Side-chain swaps in an antibody against Enterocin A immunity protein

The binder covered a mostly helical surface on Enterocin A immunity, a protein from Streptococcus. One helix ran into a loop bearing glycine, tyrosine and glutamine, and neighboring helices completed a patch of mixed charged, polar and nonpolar side chains. The binder was an antibody Fv, made of heavy and light variable domains. Nothing here was measured in the laboratory: every structure and every effect on binding is a computational prediction.

Target sequence: MSALKWFSGGKNRKKEAVRILDLLIASHAQGYNQSQHFIKVLHQYQDELQSNGTSVPLIISRINVELASVLKEGKITVTPQESDYLKQLRAVSNIRYGY

Starting design: VH: EVQLVQSGPELKKPGASVKVSCKASGYNITDFGLNWVRQAPGQGLEWMGWIITVIKKLTYADDFKGRFVFSLDTSVSTAYLQISSLKAEDTAVYYCERPGGSDNWGQGTLVTVSS VL: DIQVTQSPSSLSASVGDRVTITCITSTDDLIIVNWYQQKPGKVPKLLISGTSTLQPGVPSRFSGSGSGTDFTLTISSLQPEDVATYYCLQIYSRTLTFGQGTKVEIK

Predicted starting complex, target first:
């Protein structure tokens, strides 16, 4: 597989980011060590992405930076699977264009 | 000290309605979500749906869209399951369950529907 | 249709036996599975969350593992108090689905 994925636009990135946020919300809300703040923030990001048709790559990049701060400052415990979901969300924002 | 206490058993005729209550104590009911689970006599567990209270989201499993309504009254720390147009196949024990922290189940509410 | 297949549907084993219960999920896309125990006449109890995380107060003879579509609950040495029905719960996005259960008995 090439080191680069070429996306046709923000719509595909938006769908993937919203899906990953939904997986995070569901996993965390059924988990043992829950943070209601984390669930609320994830949902707010999901709403923001769904209400925007443009600037989606910039929004996803900002969300990933903000999530790192939210987890650290809130001392939020995530499961290994949730850590993997967060890794995938970062991958959506880190897509390289061209060469 | 976390407890989920459900309303008592119900005997109903087909076509009637029932409202099962689930009262939370020992925590703020808005701090966790709440699952509804049913178990027909001699059968397995069926997930009916859940409330993610902090984001005010309700999700129903496909088989429970329609006649089954979840609601929450935070002023009395109580969740409700209302079942309308009761059928014989609705005969079951209905559980509320709080995921997370200390996993807590209500004691179950037997709803019996018979003519 | 989302289906979660649990096997076996019942088993009978001796005290001290290793018992394995399998849950086959409907998709391999980022699934996690919880495991529940329901003793006769009792409410269900969470044993394992997040596929492999043992809950506080649950004996260490219980373990969970799996990935993709194949998930297992293992009891390393069956005890008389383990007589129960065991359920897997598939967690996929906002949809949760119980397996049909495995009844465990002592010979």
């Amino acid at each position: 597989m090439s080191a680069l994925k070429w996306f046709s636009g923000g719509k595909n990135r938006k769908k993937e980011a919203v899906r990953i946020l939904d997986l995070l919300i569901a996993s965390h809300a059924q988990g043992y060590n829950q943070s209601q703040h984390f669930i609320k923030v994830l949902h707010q990001y999901q709403d923001e992405l769904q209400s925007n048709g443009t600037s989606v790559p910039l929004i996803i990049s900002r969300i990933n930076v903000e999530l790192a701060s939210v987890l650290k400052e809130g001392k939020i415990t995530v499961t290994p699977q949730e850590s993997d979901y967060l890794k995938q969300l970062r991958a959506v924002s880190n897509i390289r264009y061209g060469y | 000290e976390v407890q989920l206490v459900q309303s008592g058993p119900e005997l109903k005729k087909p076509g009637a309605s029932v409202k099962v209550s689930c009262k939370a104590s020992g925590y703020n009911i808005t701090d966790f979500g709440l699952n509804w689970v049913r178990q027909a006599p001699g059968q397995g567990l069926e997930w009916m749906g859940w409330i993610i209270t902090v984001i005010k989201k309700l999700t129903y499993a496909d088989d429970f869209k329609g006649r089954f309504v979840f609601s929450l009254d935070t002023s009395v720390s109580t969740a409700y399951l209302q079942i309308s147009s009761l059928k014989a196949e609705d005969t079951a024990v209905y559980y509320c369950e709080r995921p997370g922290g200390s996993d807590n189940w209500g004691q179950g509410t037997l709803v019996t529907v018979s003519s | 249709d989302i289906q979660v297949t649990q096997s076996p549907s019942s088993l009978s084993a001796s005290v001290g036996d290793r018992v394995t219960i399998t849950c086959i999920t409907s998709t391999d896309d980022l699934i996690i599975v919880n495991w529940y125990q329901q003793k006769p006449g009792k409410v269900p109890k969470l044993l394992i969350s997040g596929t492999s995380t043992l809950q506080p107060g649950v004996p260490s003879r219980f373990s969970g593992s799996g990935s993709g579509t194949d998930f297992t609950l293992t009891i390393s040495s069956l005890q008389p108090e383990d007589v129960a029905t065991y359920y897997c719960l598939q967690i996929y996005s906002r949809t949760l689905t119980f397996g049909q259960g495995t009844k465990v008995e002592i010979k």

Binder residues carry H: for the heavy chain or L: for the light chain, and residues without a prefix belong to the target. Numbering is sequential along each chain and follows no antibody scheme. In each round, a script applied swaps to the best design so far, and the result was compared with that design.

Round 1. H:D31P/L:I31V/L:S93L/L:L96A was computed to be strongly unfavorable. Originally, the backbone of H:Asp31 hydrogen-bonded to Gln36, L:Ile31 grazed Gln81, L:Ser93 hydrogen-bonded to Asp22, and L:Leu96 rested against Gln30. The variant could not be placed reliably on the target, so its contacts were unknown. Proline restricts a backbone and leucine lacks serine's hydroxyl, but no single swap could be blamed.

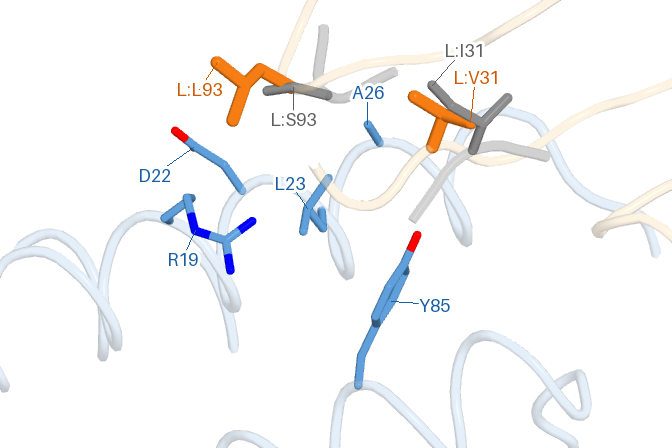
L:S93L and L:I31V near Asp22, Leu23 and Tyr85, with old side chains in gray, new ones in orange and target residues in blue. Only one of the repeated predictions is pictured each time, with dashes for its possible hydrogen bonds; the discussion ignores those that don't recur across predictions.

Round 2. H:G33A/L:L30G made no appreciable difference in silico, and the starting design stayed. In the first heavy-chain binding loop, CDR-H1, H:Ala33 brushed Ala29 and Gln34 where glycine had no steady contact. In CDR-L1, L:Gly30 gave up leucine's packing against Leu23 and Tyr85 but kept the backbone hydrogen bond to Tyr85, suggesting that the leucine side chain was dispensable here.

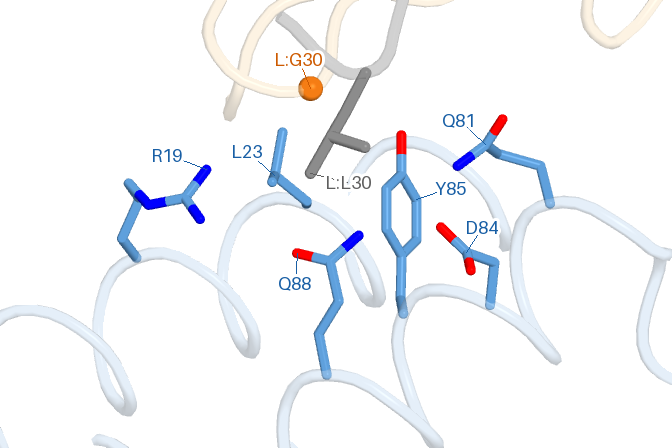
L:L30G beside Leu23 and Tyr85.

Round 3. H:I55L/H:G100F/L:P56A/L:S93N underperformed badly in silico. Beforehand, H:Ile55 lay against Ile39 and His43, H:Gly100 made a backbone hydrogen bond with Gly31, L:Pro56 touched Tyr32, and L:Ser93 bonded to Asp22. No trustworthy arrangement of the complex emerged afterward. A phenyl ring may have crowded the close backbone approach in CDR-H3, though the other swaps remained suspects.

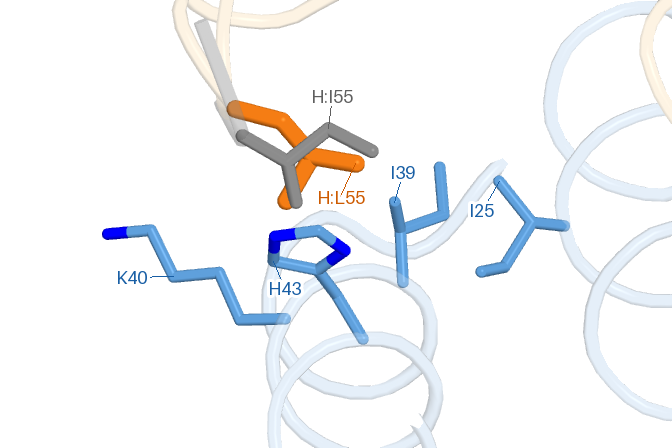
H:I55L near Ile39 and His43.

Round 4. H:V54I/L:L30A was predicted to bind about as tightly as the starting design, which was retained. In CDR-H2, H:Ile54 traded valine's contact with Ile39 for one with Lys40, stayed against Gln36 and added a backbone hydrogen bond to it. L:Ala30 held on to Tyr85 but lost Leu23, and L:Tyr92 also left Leu23. Gains and losses may have cancelled.

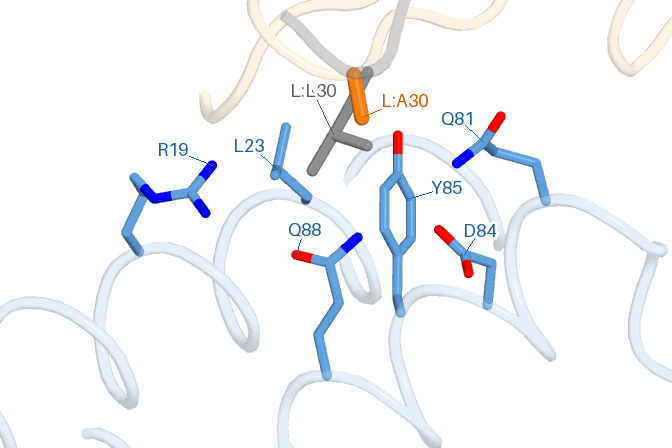
L:L30A next to Leu23 and Tyr85.

Round 5. H:F32Q/H:G33H was computed to be favorable and became the best design so far. H:Gln32 lost phenylalanine's contact with Gln34. However, H:His33 reached where glycine could not, nestling against Ala29 and Ile39 and hydrogen-bonding to Gln34 and Gln36. A ring with polar nitrogens plausibly suited this mix of hydrocarbon and amides, although CDR-L1 contacts also rearranged and the swaps were not tested separately.

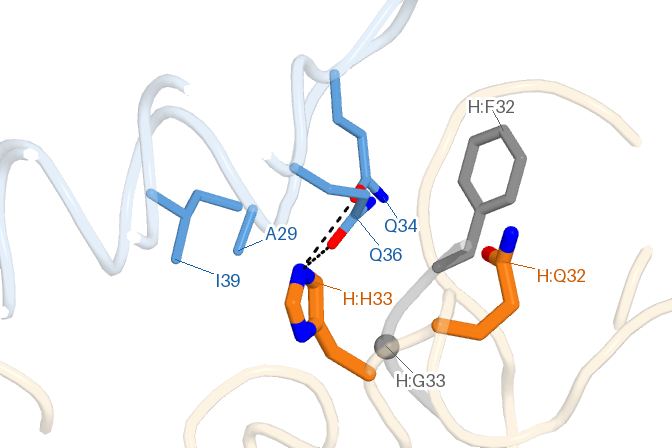
H:G33H and H:F32Q among Ala29, Gln34, Gln36 and Ile39.

Round 6. L:L30Q/L:I31S/L:I32V/L:S93A was predicted to bind more tightly and was carried forward. Leucine had leaned on Arg19, Ile20 and Tyr85; L:Gln30 lay against Leu23 and Tyr85, bonded to Tyr85 through its backbone, and hydrogen-bonded to Gln88. Its amide offered a polar pairing that leucine's side chain could not. L:Ser31 lost backbone bonds to Gln81 and Tyr85, L:Val32 kept Gln81 while exchanging Leu23 and Tyr85 for Ser27, and L:Ala93 replaced a hydrogen bond to Asp22 with simple packing. The credit belonged to the set.

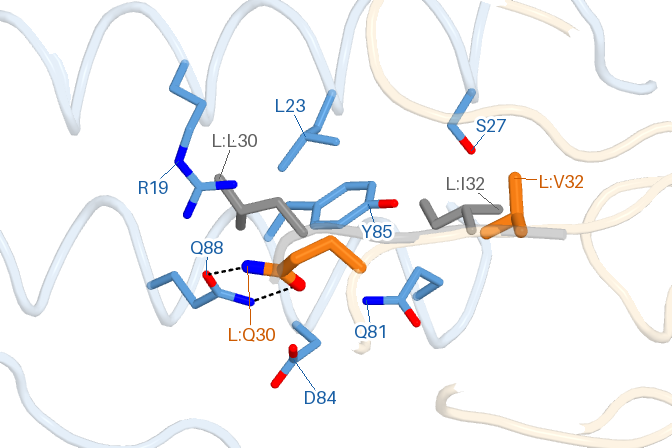
L:L30Q and L:I32V near Leu23, Ser27, Gln81, Tyr85 and Gln88.

Round 7. H:H33F/H:W50I/L:A93Y was predicted to bind far more weakly. H:Phe33 occupied histidine's site but could not hydrogen-bond to Gln34 or Gln36. H:Trp50 had spanned Ala26, Ala29 and Gln30, whereas isoleucine only skimmed Gln30. L:Tyr93 added contact with Arg19, while L:Arg94 lost its bond to Gln46. Removing the broad tryptophan ring from the helix was one likely cost.

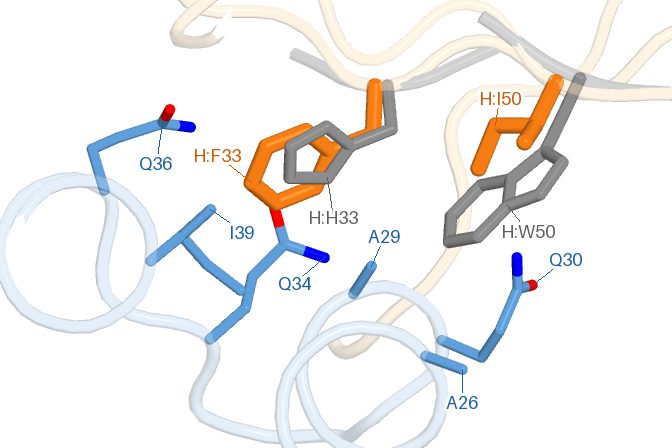
H:H33F and H:W50I facing Ala26, Ala29, Gln30, Gln34 and Gln36.

Round 8. H:D31S/H:H33R/H:G100S fell far short of the best design so far in silico. H:Ser31 gained a backbone bond to Gln36, and H:Ser100 retained only glycine's faint touch on Tyr32. H:Arg33 abandoned Gln34, Gln36 and Ile39 to hydrogen-bond with Gln30. The binder shifted, and H:Asn35 and H:Pro99 lost Gln30, so the long arginine may have displaced that residue's existing partners.

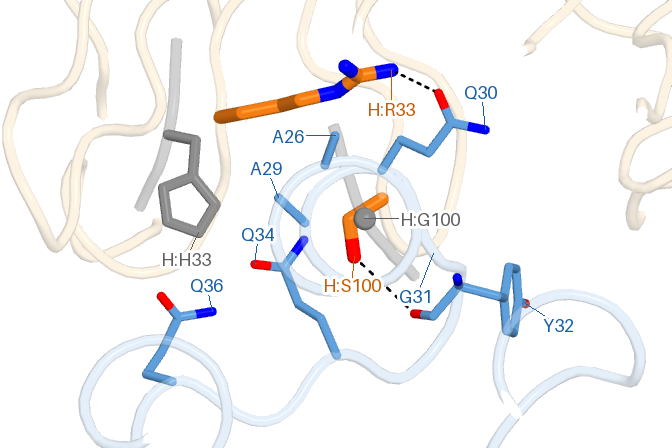
H:H33R and H:G100S near Ala29, Gln30, Tyr32 and Gln34.

Round 9. L:Q30L/L:S31V was computed to be highly unfavorable. The restored L:Leu30 touched only Ile20, forfeiting glutamine's contacts with Leu23, Tyr85 and Gln88. L:Val31 picked up a backbone bond to Tyr85, which serine had only grazed. Since leucine, glycine and alanine had all been tolerated at L:30 earlier, glutamine's value probably depended on the surrounding loop, or valine contributed to the loss.

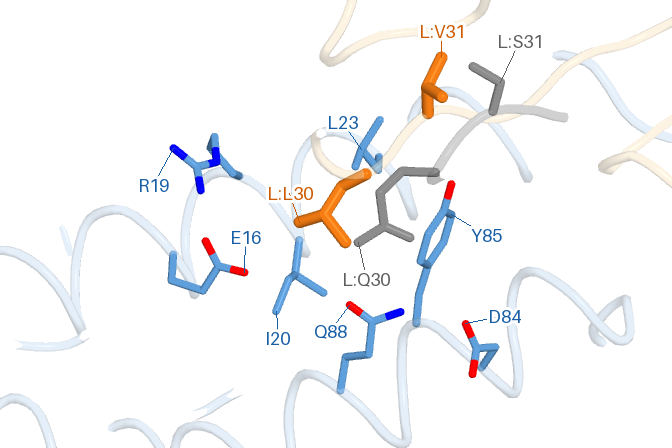
L:Q30L and L:S31V near Ile20, Leu23, Tyr85 and Gln88.

Round 10. H:N35S/L:Y92L underperformed by a wide margin in silico. H:Asn35 had hydrogen-bonded to Gln30, and L:Tyr92 in CDR-L3 had covered Leu23; neither replacement held a steady contact, perhaps for lack of reach. H:His33 also turned from Gln34, Gln36 and Ile39 toward Ala29 and Gln30. A new salt bridge between H:Lys57 and Asp22 evidently did not compensate.

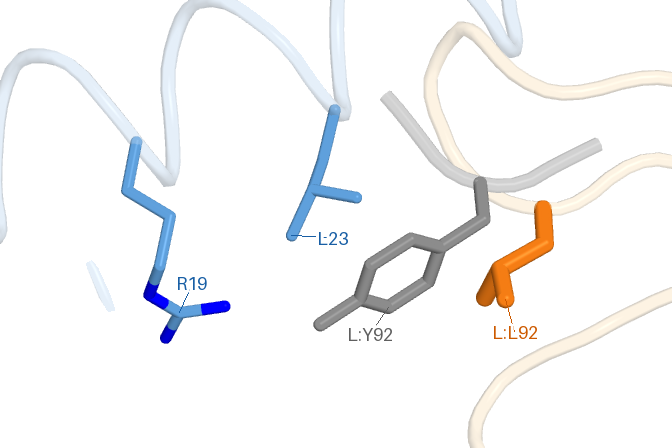
L:Y92L beside Arg19 and Leu23.

Round 11. For H:D31L/H:W50L/H:P99L/L:S49G, much weaker binding was predicted. H:Leu31, like aspartate, scarcely met Gln36. H:Leu50 kept Gln30 but lost tryptophan's coverage of Ala26 and Ala29. H:Leu99 moved from Gln30 to Tyr32, keeping its backbone bond to Gln34. In the framework, L:Gly49 lacked serine's hydrogen bond to the Tyr32 backbone. The binder shifted, possibly because several supports had weakened together.

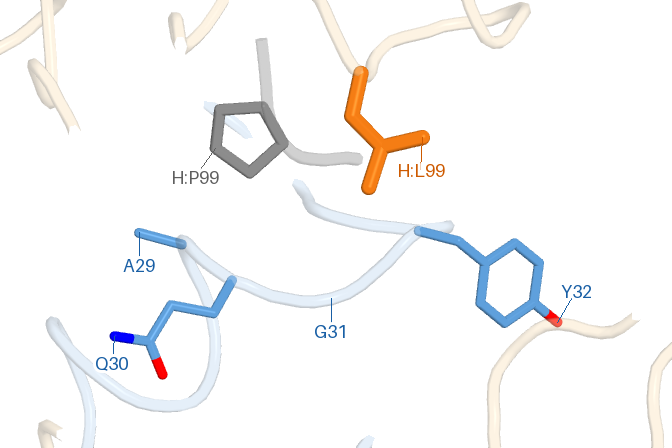
H:P99L near Gln30, Gly31 and Tyr32.

Round 12. H:G100Q/L:S31T/L:V32M/L:P56M was computed to be very unfavorable. H:Gln100 touched the target loop as lightly as glycine had, and L:Thr31 lost serine's faint contacts. L:Met32 only brushed Ser27, where valine had fitted against both Ser27 and Gln81. L:Met56 lost proline's contact with Tyr32, and H:His33 lost its bonds to Gln34 and Gln36. Flexible methionines apparently substituted poorly for compact side chains.

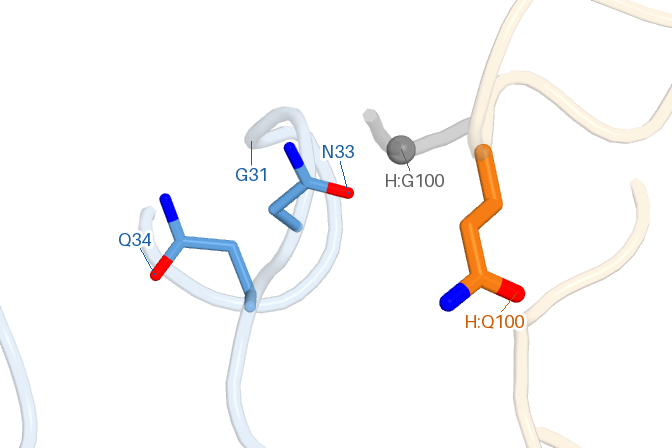
H:G100Q beside Gly31, Asn33 and Gln34.

Round 13. H:V54N/L:V32L/L:Q55W was predicted to bind much more weakly. H:Asn54 hydrogen-bonded to the Gln36 backbone but surrendered valine's packing against Ile39 and Lys40. L:Leu32 kept Gln81 and lost Ser27, while L:Trp55 in CDR-L2 added Gly31 to glutamine's contact with Tyr32. Lost nonpolar contact may have mattered, but with gains elsewhere, the contacts did not explain so large a drop.

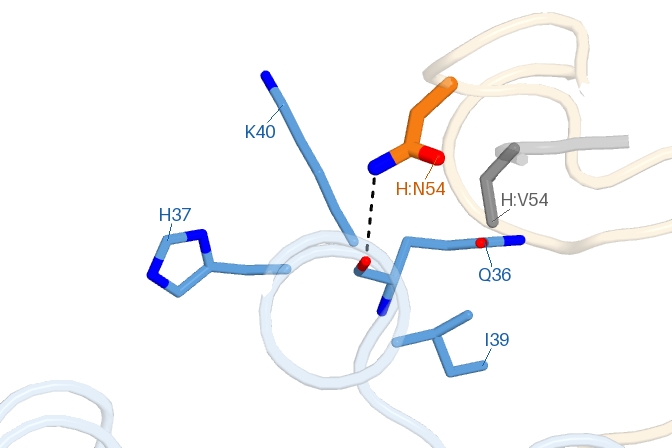
H:V54N near Gln36, Ile39 and Lys40.

Round 14. H:Q32F/H:V54L/L:Q55L outperformed the best design so far in silico and replaced it. The restored H:Phe32 lay against Gln34 and Gln36, where glutamine had no steady partner. H:Leu54 kept only Lys40, and L:Leu55 maintained contact with Tyr32, offering its ring a nonpolar surface. H:Ile52 gained His43, and H:Gly101 regained a backbone bond with Tyr32. H:His33 lost Ile39 and its bonds to Gln34 and Gln36, so those contacts appeared replaceable.

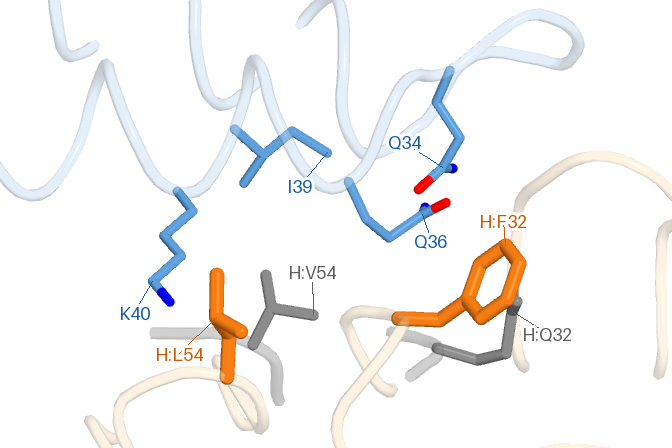
H:V54L and H:Q32F near Gln34, Gln36 and Lys40.

Round 15. H:P99L/L:R94N underperformed heavily in silico. H:Leu99 kept proline's contact with Gln30 and added Gly31 and a backbone bond to Gln34. L:Arg94 had formed a salt bridge with Asp22, which the shorter, neutral asparagine hardly reached. Losing that charge pair was a plausible cause, although leucine at H:99 had also featured in the large drop of round 11.

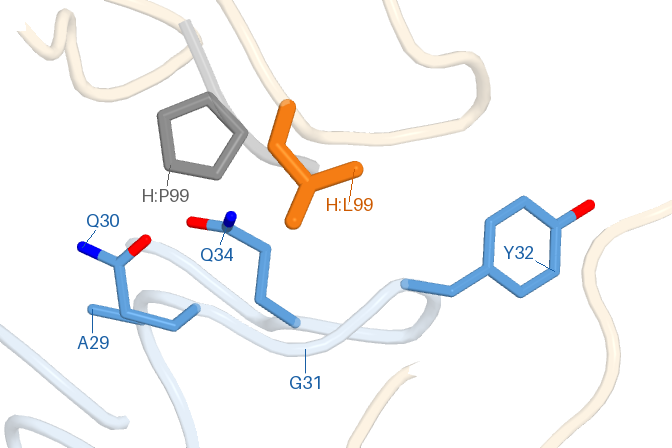
H:P99L beside Gln30, Gly31 and Gln34.

Round 16. L:S49L/L:R94T was computed to be deeply unfavorable. L:Leu49 lay against Gly31 and Tyr32 but lacked serine's hydrogen bond to the Tyr32 backbone, and L:Leu55 lost Tyr32. L:Thr94 touched Asp22 without a salt bridge. Together with round 15, this pointed to the value of arginine's charge, though neither round isolated it.

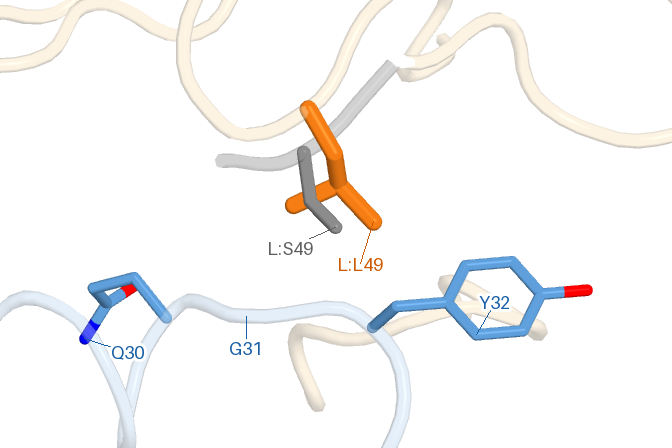
L:S49L next to Gly31 and Tyr32.

Round 17. H:F32H/H:I52L left predicted binding essentially unchanged and was not adopted. H:His32 kept Gln36 and turned phenylalanine's packing with Gln34 into a hydrogen bond. H:Leu52 lost isoleucine's contact with His43, while H:His33 gained a bond to that residue. Either ring seemed acceptable beside the glutamines.

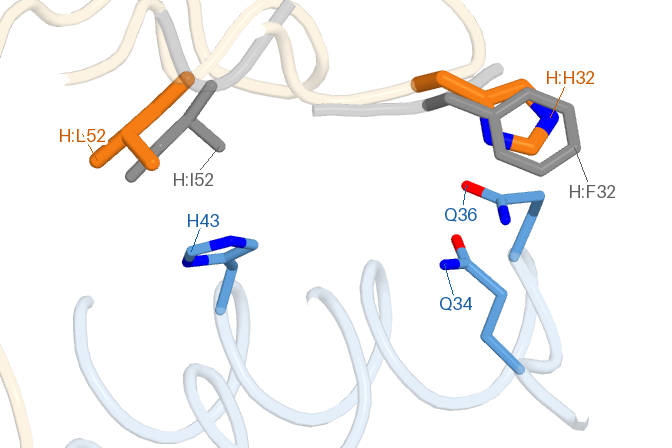
H:F32H and H:I52L near Gln34, Gln36 and His43.

Round 18. H:I55K/L:V33I was predicted to bind more tightly and was kept. H:Lys55 preserved isoleucine's contact with His43 and added a salt bridge to Asp47, a natural use of a long hydrocarbon stem with a charged tip. Neither valine nor isoleucine at L:33 held a steady target contact. Lysine was therefore the likelier contributor, though an indirect effect of L:Ile33 remained possible.

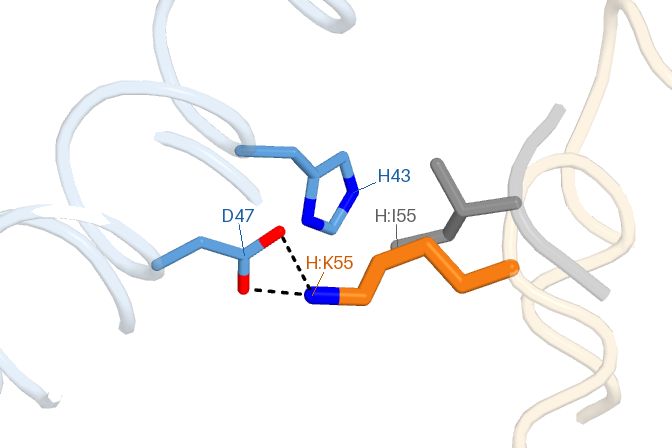
H:I55K beside His43 and Asp47.

The round 18 design was the best overall and was predicted to bind far more tightly than the start, with a confidently modelled interface. It carried H:G33H/H:V54L/H:I55K and L:L30Q/L:I31S/L:I32V/L:V33I/L:Q55L/L:S93A.

Final design: VH: EVQLVQSGPELKKPGASVKVSCKASGYNITDFHLNWVRQAPGQGLEWMGWIITLKKKLTYADDFKGRFVFSLDTSVSTAYLQISSLKAEDTAVYYCERPGGSDNWGQGTLVTVSS VL: DIQVTQSPSSLSASVGDRVTITCITSTDDQSVINWYQQKPGKVPKLLISGTSTLLPGVPSRFSGSGSGTDFTLTISSLQPEDVATYYCLQIYARTLTFGQGTKVEIK

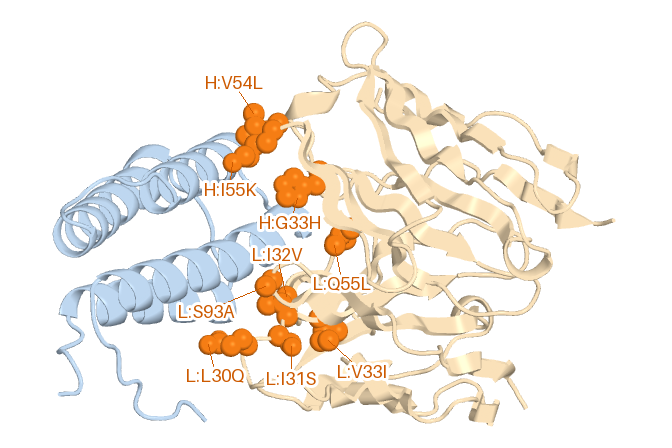
The whole final complex, with the target in pale blue, the binder in pale orange and side chains that differ from the start as orange spheres.

The predictions favored surrounding Gln30 with broad H:Trp50, hydrogen-bonding H:Asn35 and L:Asn34, and nonpolar H:Pro99, L:Ile91 and L:Leu96. They favored positive side chains opposite the target's aspartates: L:Arg94 for Asp22 and H:Lys55 for Asp47. At Tyr32, they favored modest nonpolar partners at L:55 and L:56, with L:Ser49 and H:Gly101 bonding to the backbone. Elsewhere, the preferred pattern was a ring at H:32 beside Gln34 and Gln36, histidine at H:33 against Ala29, an aliphatic residue at H:54 near Lys40, and L:Tyr92 over Leu23. Toward Gln81, Tyr85 and Gln88, it was compact L:Val32 and polar L:Gln30.

Because swaps always came in groups, the cautions are inferences too. The predictions argued against shrinking H:Trp50 or H:Asn35, neutralizing L:Arg94, replacing H:Pro99 with leucine, enlarging H:Gly100 or L:Val32, and removing the hydroxyl of L:Ser49.